# Designing a minibinder for a carboxypeptidase regulatory-like domain

A surface that mixes acidic and greasy side chains poses a chemical problem: a binder must cover the nonpolar patches without stranding the nearby charges away from water. This site presents such a mixture across its strands and loops. It belongs to a carboxypeptidase regulatory-like domain-containing protein from Myxococcota.

Target sequence: MMTRWMLLILLAACGATPSPTTTPTPTPIPTQPGYLSADGTRVNAERVYVGDCAPAGSRGGCHEITLRPDGTYRNFLYDAAITGTYTIAGTTVTLTGDDPAMSEQLTLSPDGEKLGTLTLKHTAPE

Starting binder: MEEIYKMIEELIELAKKNNNPELVKDLEKVKEYLDKGDLREAIKALFAAFQGVEASVKDPFVKYELMRRIKDLLLAVIRELKRRREEASQ

Folding the sequences together gives this model.
């Protein structure tokens, strides 16, 4: 009679990679880009988007749109400004002027680097 | 209103001179809204025209001249809308 014990090591080979998929019920929408407020309707700090500037020798500055965390905006059109309030819904920014007739919509790129054709001005504070 | 239509016609001529048929089409649409008395839609169309020129015109002097004139026209139509609202409230 054979007196051999066989150590059968039954290894359930699992991927030993603990997956931290226990994200606490985040909706993809509440995972807002870091430049947006928690509800995603505003920027969380002042952002200036700059377009074309008046060419050298011409009067005027640039086309600039400033979004502020208090929900106000400024749309500077070379030498004149439109002001009012804004809201963000996904990729759509709705600018509502102090006169509502001056309302417009612009597309915000997913990375927040472009607003319509305007490009985010990167200030380098330390 | 006569000044606004003069500004539009001058801008249409400038758009044609610069071979910008998209802007011509946009400005003809603005005139159509102005003819109907729909100044809100005219303003909306002027914003769209401004953005269209900004996106498509490459020559910086032509771009600036067109965009500046669209901006001036936009402000003129806004002033007319305000004037009409004040008349209606009297």
């Amino acid at each position: 009679m054979m007196t051999r014990w066989m150590l059968l090591i039954l290894l359930a080979a699992c991927g030993a990679t603990p997956s931290p998929t226990t994200t606490p019920t985040p909706t993809p929408i509440p995972t807002q880009p870091g430049y947006l407020s928690a509800d995603g309707t505003r920027v969380n700090a002042e952002r200036v988007y700059v377009g074309d500037c008046a060419p050298a020798g011409s009067r005027g500055g640039c086309h600039e749109i400033t979004l502020r965390p208090d929900g106000t905006y400024r749309n500077f059109l070379y030498d004149a400004a439109i002001t009012g309030t804004y809201t963000i819904a996904g990729t759509t920014v709705t600018l509502t002027g102090d006169d509502p007739a001056m309302s417009e919509q612009l597309t915000l790129s997913p990375d927040g680097e472009k607003l319509g054709t305007l490009t985010l001005k990167h200030t380098a504070p330390e | 209103m006569e000044e606004i239509y003069k500004m539009i016609e001058e801008l249409i001529e400038l758009a044609k001179k610069n071979n910008n048929p998209e802007l011509v089409k946009d400005l003809e649409k603005v005139k159509e809204y102005l003819d109907k008395g729909d100044l809100r839609e005219a303003i909306k169309a002027l914003f769209a025209a401004f953005q269209g020129v900004e996106a498509s015109v490459k020559d910086p002097f032509v771009k600036y001249e067109l965009m500046r004139r669209i901006k001036d026209l936009l402000l003129a139509v806004i002033r007319e809308l305000k004037r009409r609202r004040e008349e209606a409230s009297q």

The 90-residue binder meets the target through helices 3 and 4. Each trial makes one swap in the binder and is compared with the reference, the best design so far. All structures and binding effects here are inferred by computation, not observed in experiments.

## 1. p.Tyr64Val

Can valine stand in for this helix 4 tyrosine? The swap underperforms in silico. Tyrosine lies against the target's Ala54, Pro55, Ser58 and Tyr78 and hydrogen-bonds to the backbone of its Arg59. Valine loses the Ser58 contact and that bond. The binder's Arg68 picks up the Arg59 backbone and touches target Tyr78, apparently without making up the difference.

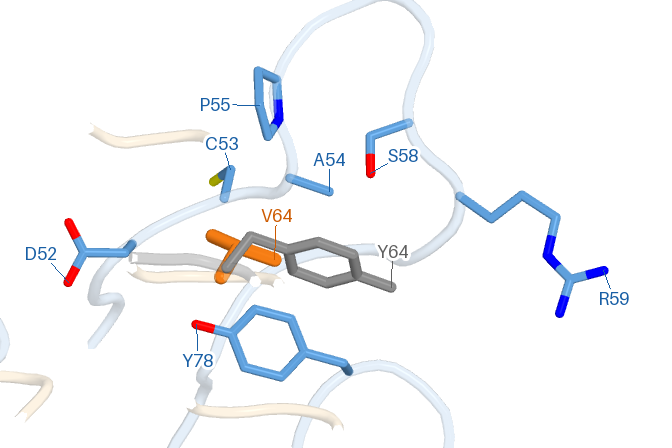
The p.Tyr64Val swap near Pro55, Ser58, Arg59 and Tyr78, with the old side chain gray, the new one orange and target residues blue. In every panel, a dashed line is a polar contact in that particular model; only those that persist from model to model count as bonds in the text.

## 2. p.Leu81Lys

What does a positive charge do here on helix 4? It brings a predicted loss. Leucine only grazes target Ala101, whereas lysine forms a salt bridge with target Asp99. The binder's Arg85 loses its own bridge to that aspartate, so lysine may simply displace an existing partner.

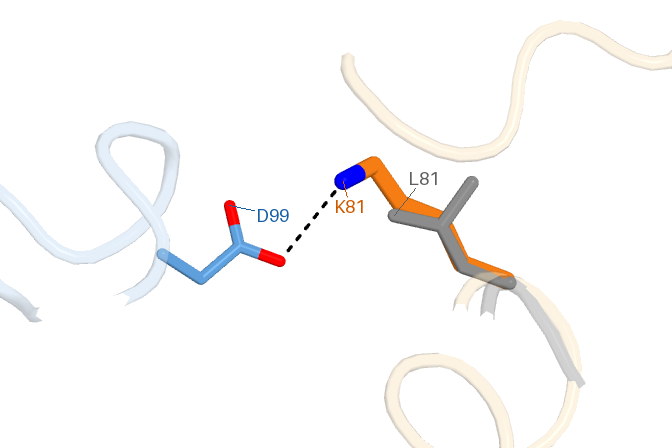
The p.Leu81Lys swap beside target Asp99, with the old binder overlaid on the new pose.

## 3. p.Phe61Tyr

Does a hydroxyl on this helix 4 ring matter? It is predicted to be neutral. Both rings rest on target Pro55, and tyrosine adds a hydrogen bond to the backbone of target Ala56. That bond may be worth little more than the bonds to water it replaces.

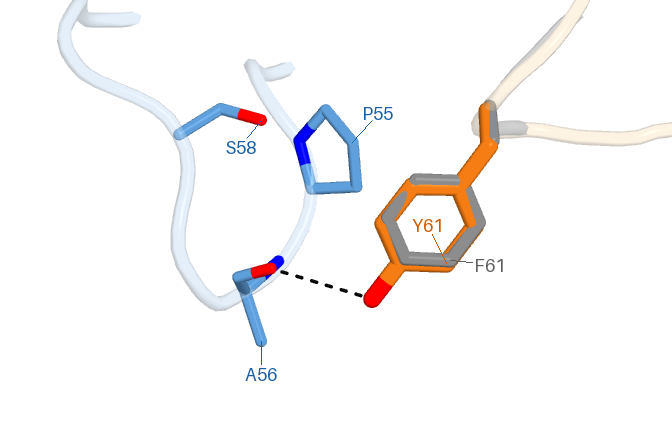
The p.Phe61Tyr swap with target Pro55, Ala56 and Ser58.

## 4. p.Lys63Arg

Are lysine and arginine interchangeable at this helix 4 position? Arginine outperforms lysine in silico and enters the reference. Both form a salt bridge with target Asp52, but the neighbors change. The binder's Met67 and Glu54 now touch Asp52, and Glu54 trades an awkward approach between like charges for a hydrogen bond to its backbone. Arginine's broad charged group may help organize this acidic corner.

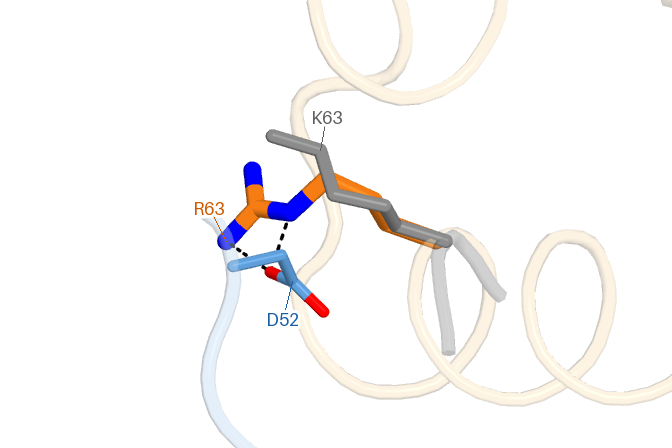
The p.Lys63Arg swap beside target Asp52.

## 5. p.Tyr64Leu

How does leucine fare in place of the tyrosine? It is far inferior by the score. Like valine, it keeps the target's Ala54, Pro55 and Tyr78 but loses Ser58 and the Arg59 backbone bond. The binder's Arg68 also loses a salt bridge to target Asp79. Nonpolar bulk alone seems a poor substitute for a ring with a polar tip.

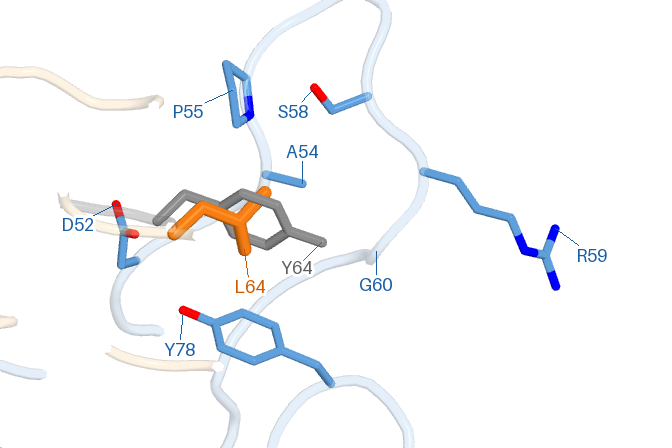
The p.Tyr64Leu swap among target Ala54, Pro55, Ser58, Arg59 and Tyr78.

## 6. p.Arg68Met

What follows from removing this helix 4 charge? The swap yields a predicted gain and is carried forward. Arginine's salt bridge to target Asp79 gives way to methionine resting against target Tyr78, while the binder's Glu54 loses a hydrogen bond to target Thr117. Covering the aromatic ring may be worth more than an ion pair that competes with water.

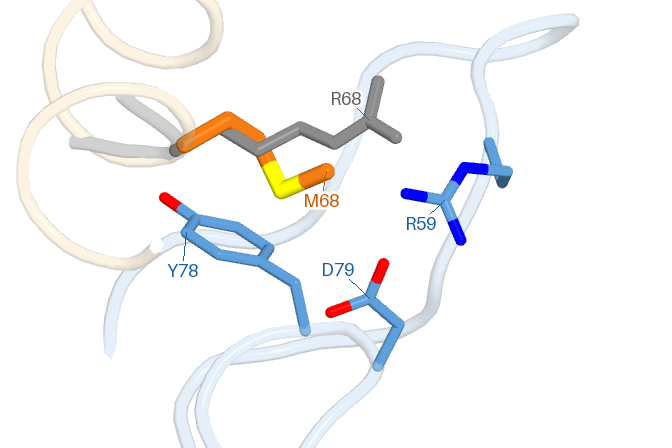
The p.Arg68Met swap with target Arg59, Tyr78 and Asp79.

## 7. p.Ile78His

How does a polar ring compare with isoleucine on helix 4? Histidine is predicted to be beneficial and joins the reference. It keeps isoleucine's contact with target Met102 while also touching and hydrogen-bonding to target Asp99. The binder's Ile43 and Leu74 now reach Met102, and its Glu54 regains target Thr117. Histidine plausibly suits a boundary where acid meets grease.

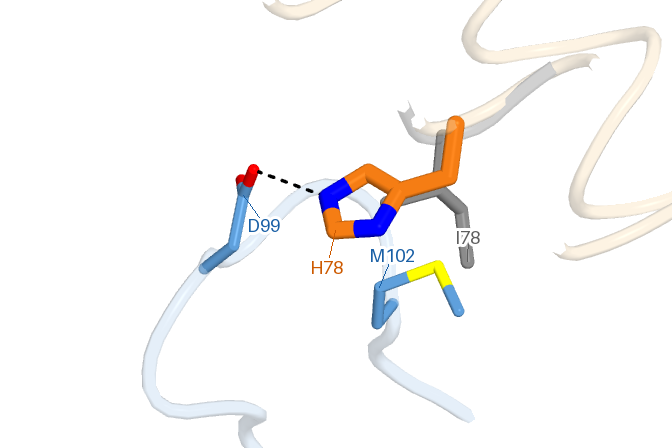
The p.Ile78His swap with target Asp99 and Met102.

## 8. p.Leu74Ser

What if this helix 4 leucine shrinks to serine? The design holds level in silico, and the reference stands. Leucine touches target Met102, while serine has no lasting target contact. The binder's Ile43, Phe47 and His78 may cover that methionine well enough already.

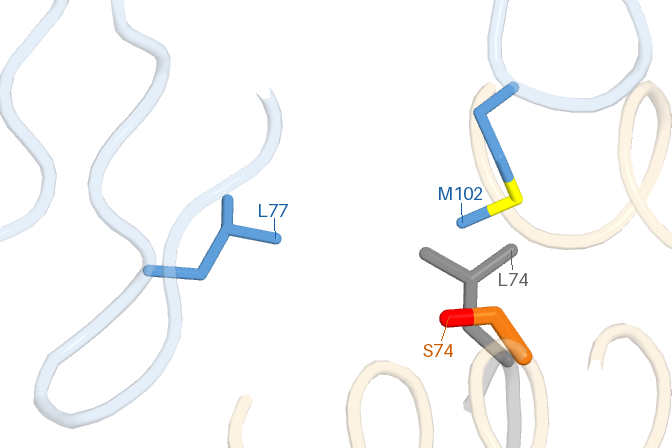
The p.Leu74Ser swap near target Leu77 and Met102.

## 9. p.Met68Trp

Does a large ring differ from the new methionine? The two are comparable by the score, so methionine stays. Tryptophan spreads beyond target Tyr78 to the target's Arg59, Gly60 and Asp79. Both cover Tyr78, which may be the contact that counts.

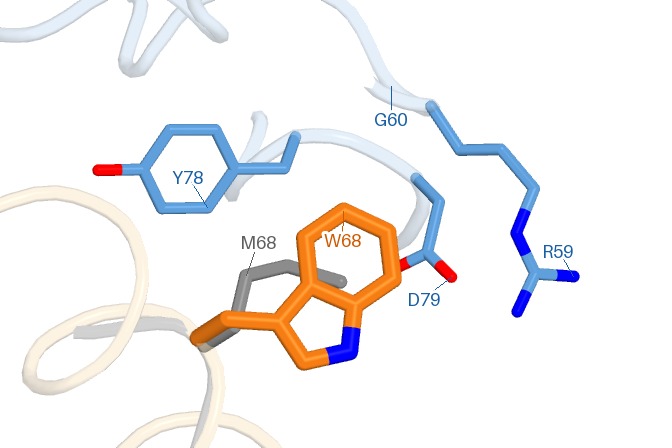
The p.Met68Trp swap with target Arg59, Gly60, Tyr78 and Asp79.

## 10. p.Ala55Lys

What does a long side chain do here on helix 3? There is no clear predicted change. Alanine just brushes target Thr117, and lysine leans on it more fully. Lysine gains no salt bridge, and the added contact appears unimportant.

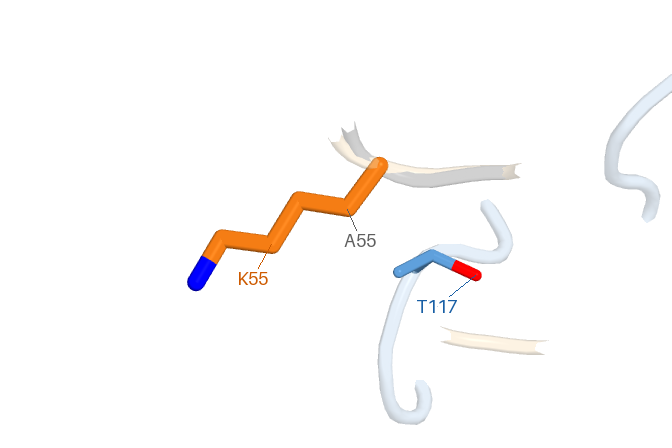
The p.Ala55Lys swap beside target Thr117.

## 11. p.Phe61Leu

Does position 61 need to be aromatic? Leucine performs about as well in silico. It sits against target Pro55 just as phenylalanine does. Together with the tyrosine result, this suggests that several sizable side chains can cover the proline.

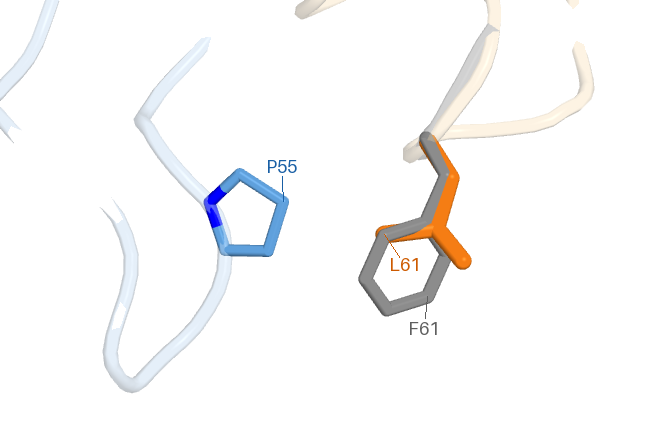
The p.Phe61Leu swap beside target Pro55.

## 12. p.Gln51Arg

What happens when this helix 3 amide becomes a cation? The effect is predicted to be neutral. A hydrogen bond to target Glu104 becomes a salt bridge, and arginine also touches target Leu106. The binder's Glu54 loses its bond to target Thr117, so the changes may cancel.

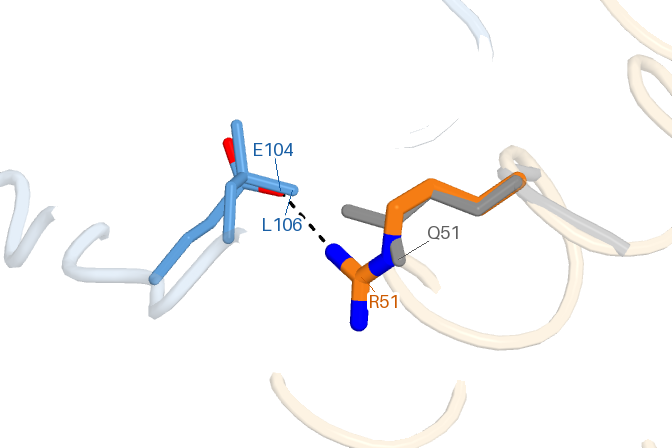
The p.Gln51Arg swap with target Glu104 and Leu106.

## 13. p.Phe47Leu

Can leucine replace this helix 3 ring? The result is about even by the score, and phenylalanine stays. Leucine keeps the contacts with the target's Met102 and Glu104 but no longer reaches its Ile82. That last contact seems dispensable on its own.

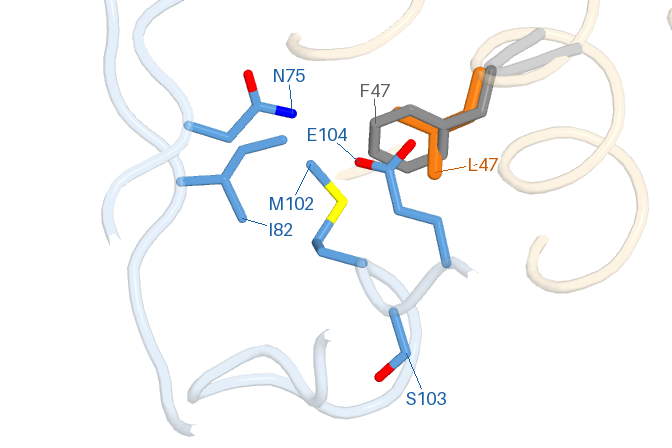
The p.Phe47Leu swap with target Ile82, Met102 and Glu104.

## 14. p.Tyr64Arg

How does a charged side chain do in the tyrosine's place? It is predicted to be deleterious. Arginine forms a salt bridge with target Asp52, bonds to the backbone of target Gly61 and still touches the target's Ala54 and Tyr78. However, it gives up the target's Pro55, Ser58 and Arg59. Every replacement tried loses Ser58 and the Arg59 backbone bond, suggesting that tyrosine's fit along this loop matters.

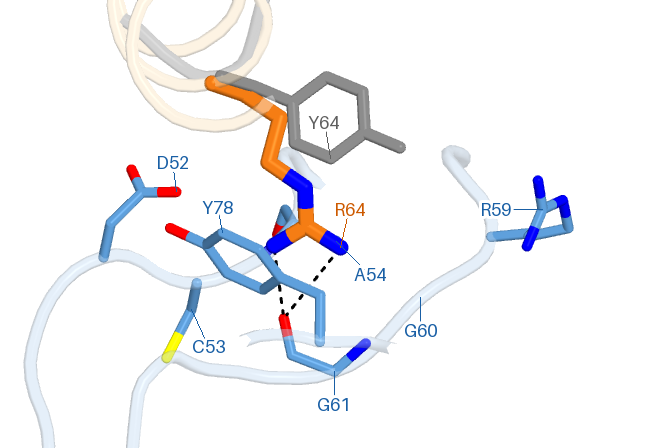
The p.Tyr64Arg swap with target Asp52, Ala54, Arg59, Gly61 and Tyr78.

## 15. p.Ala55Ser

Does a small polar group matter at position 55? The swap makes little difference in silico. Serine, like alanine, only skims target Thr117. Since lysine is also neutral, this position probably contributes little to the interface.

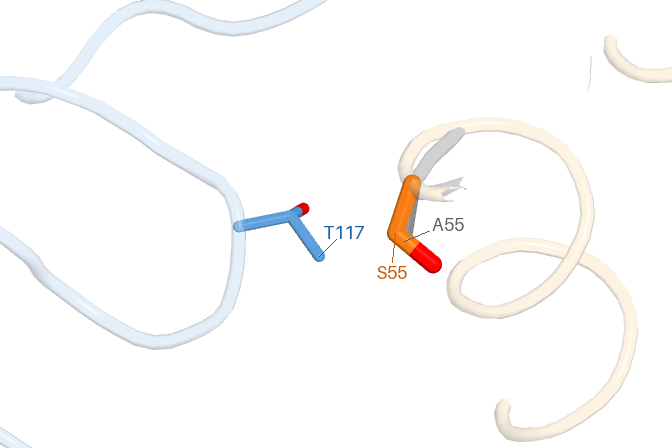
The p.Ala55Ser swap beside target Thr117.

## 16. p.Ile43Tyr

What does tyrosine do in place of this helix 3 isoleucine? It produces a large predicted loss. Isoleucine nestles against the target's Ala101 and Met102, while tyrosine keeps only Met102. The binder's Phe47 loses target Ile82 and Met102, and its Glu54 loses target Thr117, though its Arg85 gains contact with target Asp99. The bulky ring probably disrupts the surrounding nonpolar cluster.

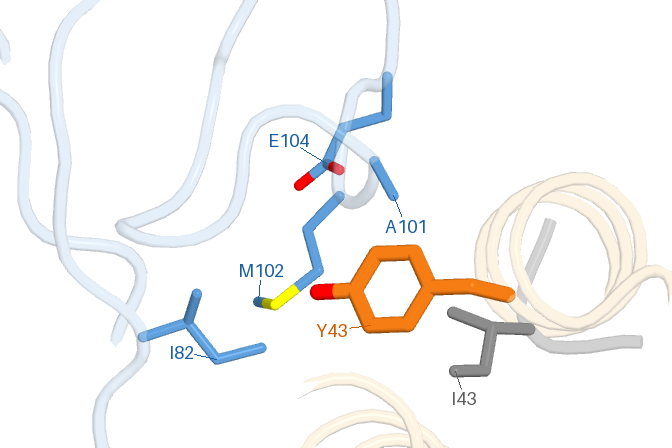
The p.Ile43Tyr swap with target Ile82, Ala101, Met102 and Glu104.

## 17. p.Lys82Ala

What comes of trimming this helix 4 lysine? Neither a gain nor a loss is predicted. Lysine makes only a glancing contact with target Asp99, and alanine has no persistent target contact. The binder's His78 and Arg85 already engage that aspartate, which may make lysine redundant.

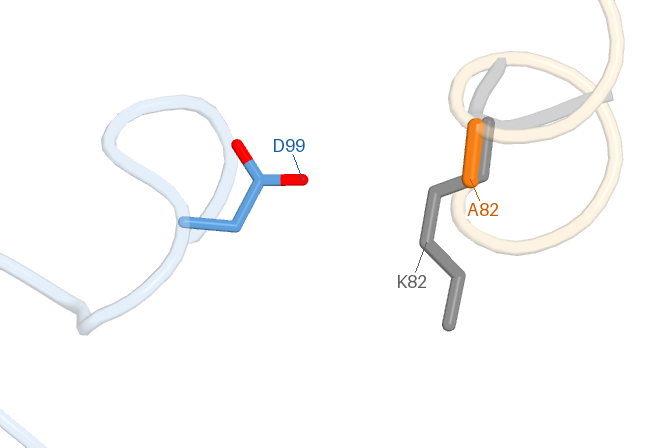
The p.Lys82Ala swap near target Asp99.

## 18. p.Glu54Val

How does valine compare with this helix 3 acid? It is inferior by the score. Glutamate touches the target's Gly51, Asp52 and His63, and hydrogen-bonds to His63, Thr117 and the Asp52 backbone. Valine merely rests on Thr117. The binder's Gln51 newly reaches target Leu106 and the Thr117 backbone, but this apparently cannot replace the polar network.

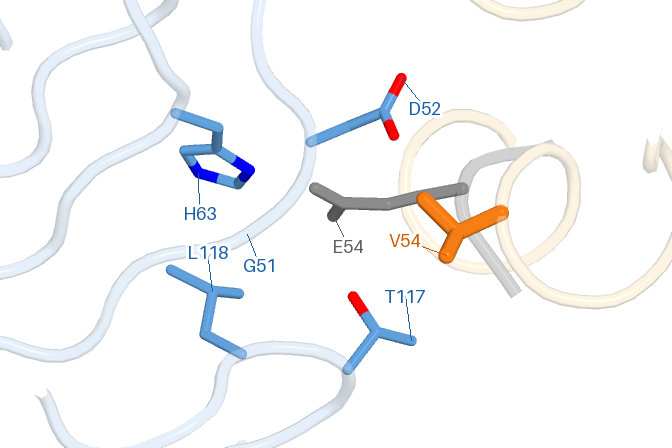
The p.Glu54Val swap with target Gly51, Asp52, His63 and Thr117.

## 19. p.Lys71Met

What happens when this helix 4 lysine gives way to an uncharged chain of similar length? The design underperforms in silico. Both residues lie along target Leu77. Methionine removes a like-charge encounter with target Arg59 but also the salt bridge to target Asp79, which appears to matter more.

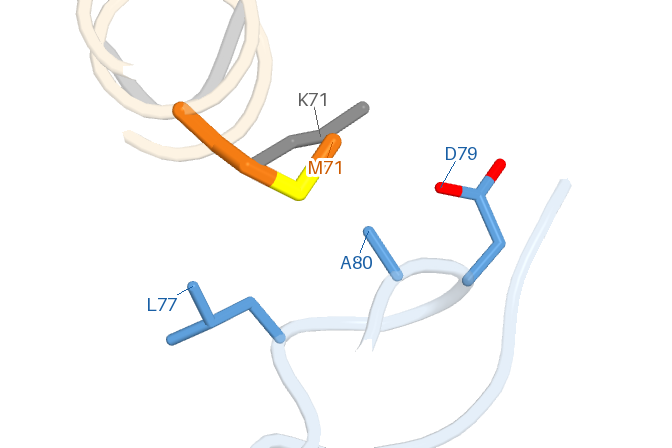
The p.Lys71Met swap with target Leu77, Asp79 and Ala80.

## The resulting design

The best design comes from trial 7 and carries p.Lys63Arg, p.Arg68Met and p.Ile78His. It far outperforms the starting binder in silico, and its interface is predicted with confidence.

Final binder: MEEIYKMIEELIELAKKNNNPELVKDLEKVKEYLDKGDLREAIKALFAAFQGVEASVKDPFVRYELMMRIKDLLLAVHRELKRRREEASQ

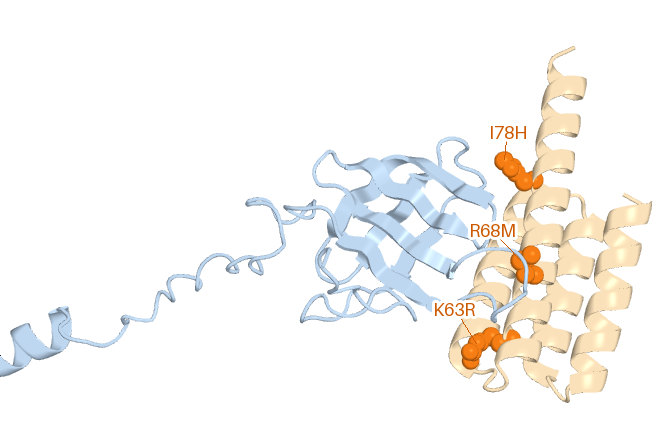
The whole final complex, with the target pale blue, the binder pale orange and side chains that differ from the start as orange spheres.

## What this target wants from a binder

The predictions favor nonpolar cover with well-placed polar partners. On helix 4, they favor Tyr64 along the target loop from Ala54 to Arg59, and methionine or tryptophan at 68 over target Tyr78. The target's acids are best served by Arg63 at Asp52, Lys71 at Asp79 and His78 at Asp99, where the binder's Arg85 also pairs.

On helix 3, they favor the compact, nonpolar Ile43 beside target Ala101 and Met102, and the hydrogen-bonding Glu54 at target His63. The binder's Phe50 covers target His63, Leu77 and Tyr78, but remains untested. Binder positions 47, 51, 55, 61, 74 and 82 tolerate the swaps tried.

The predictions disfavor aliphatic residues or arginine at binder position 64, a bulky tyrosine at 43, nonpolar replacements at 54 and 71, and a lysine at 81 competing for target Asp99. Extra contacts alone do not ensure a predicted gain, so judge each swap by what happens to its neighbors as well.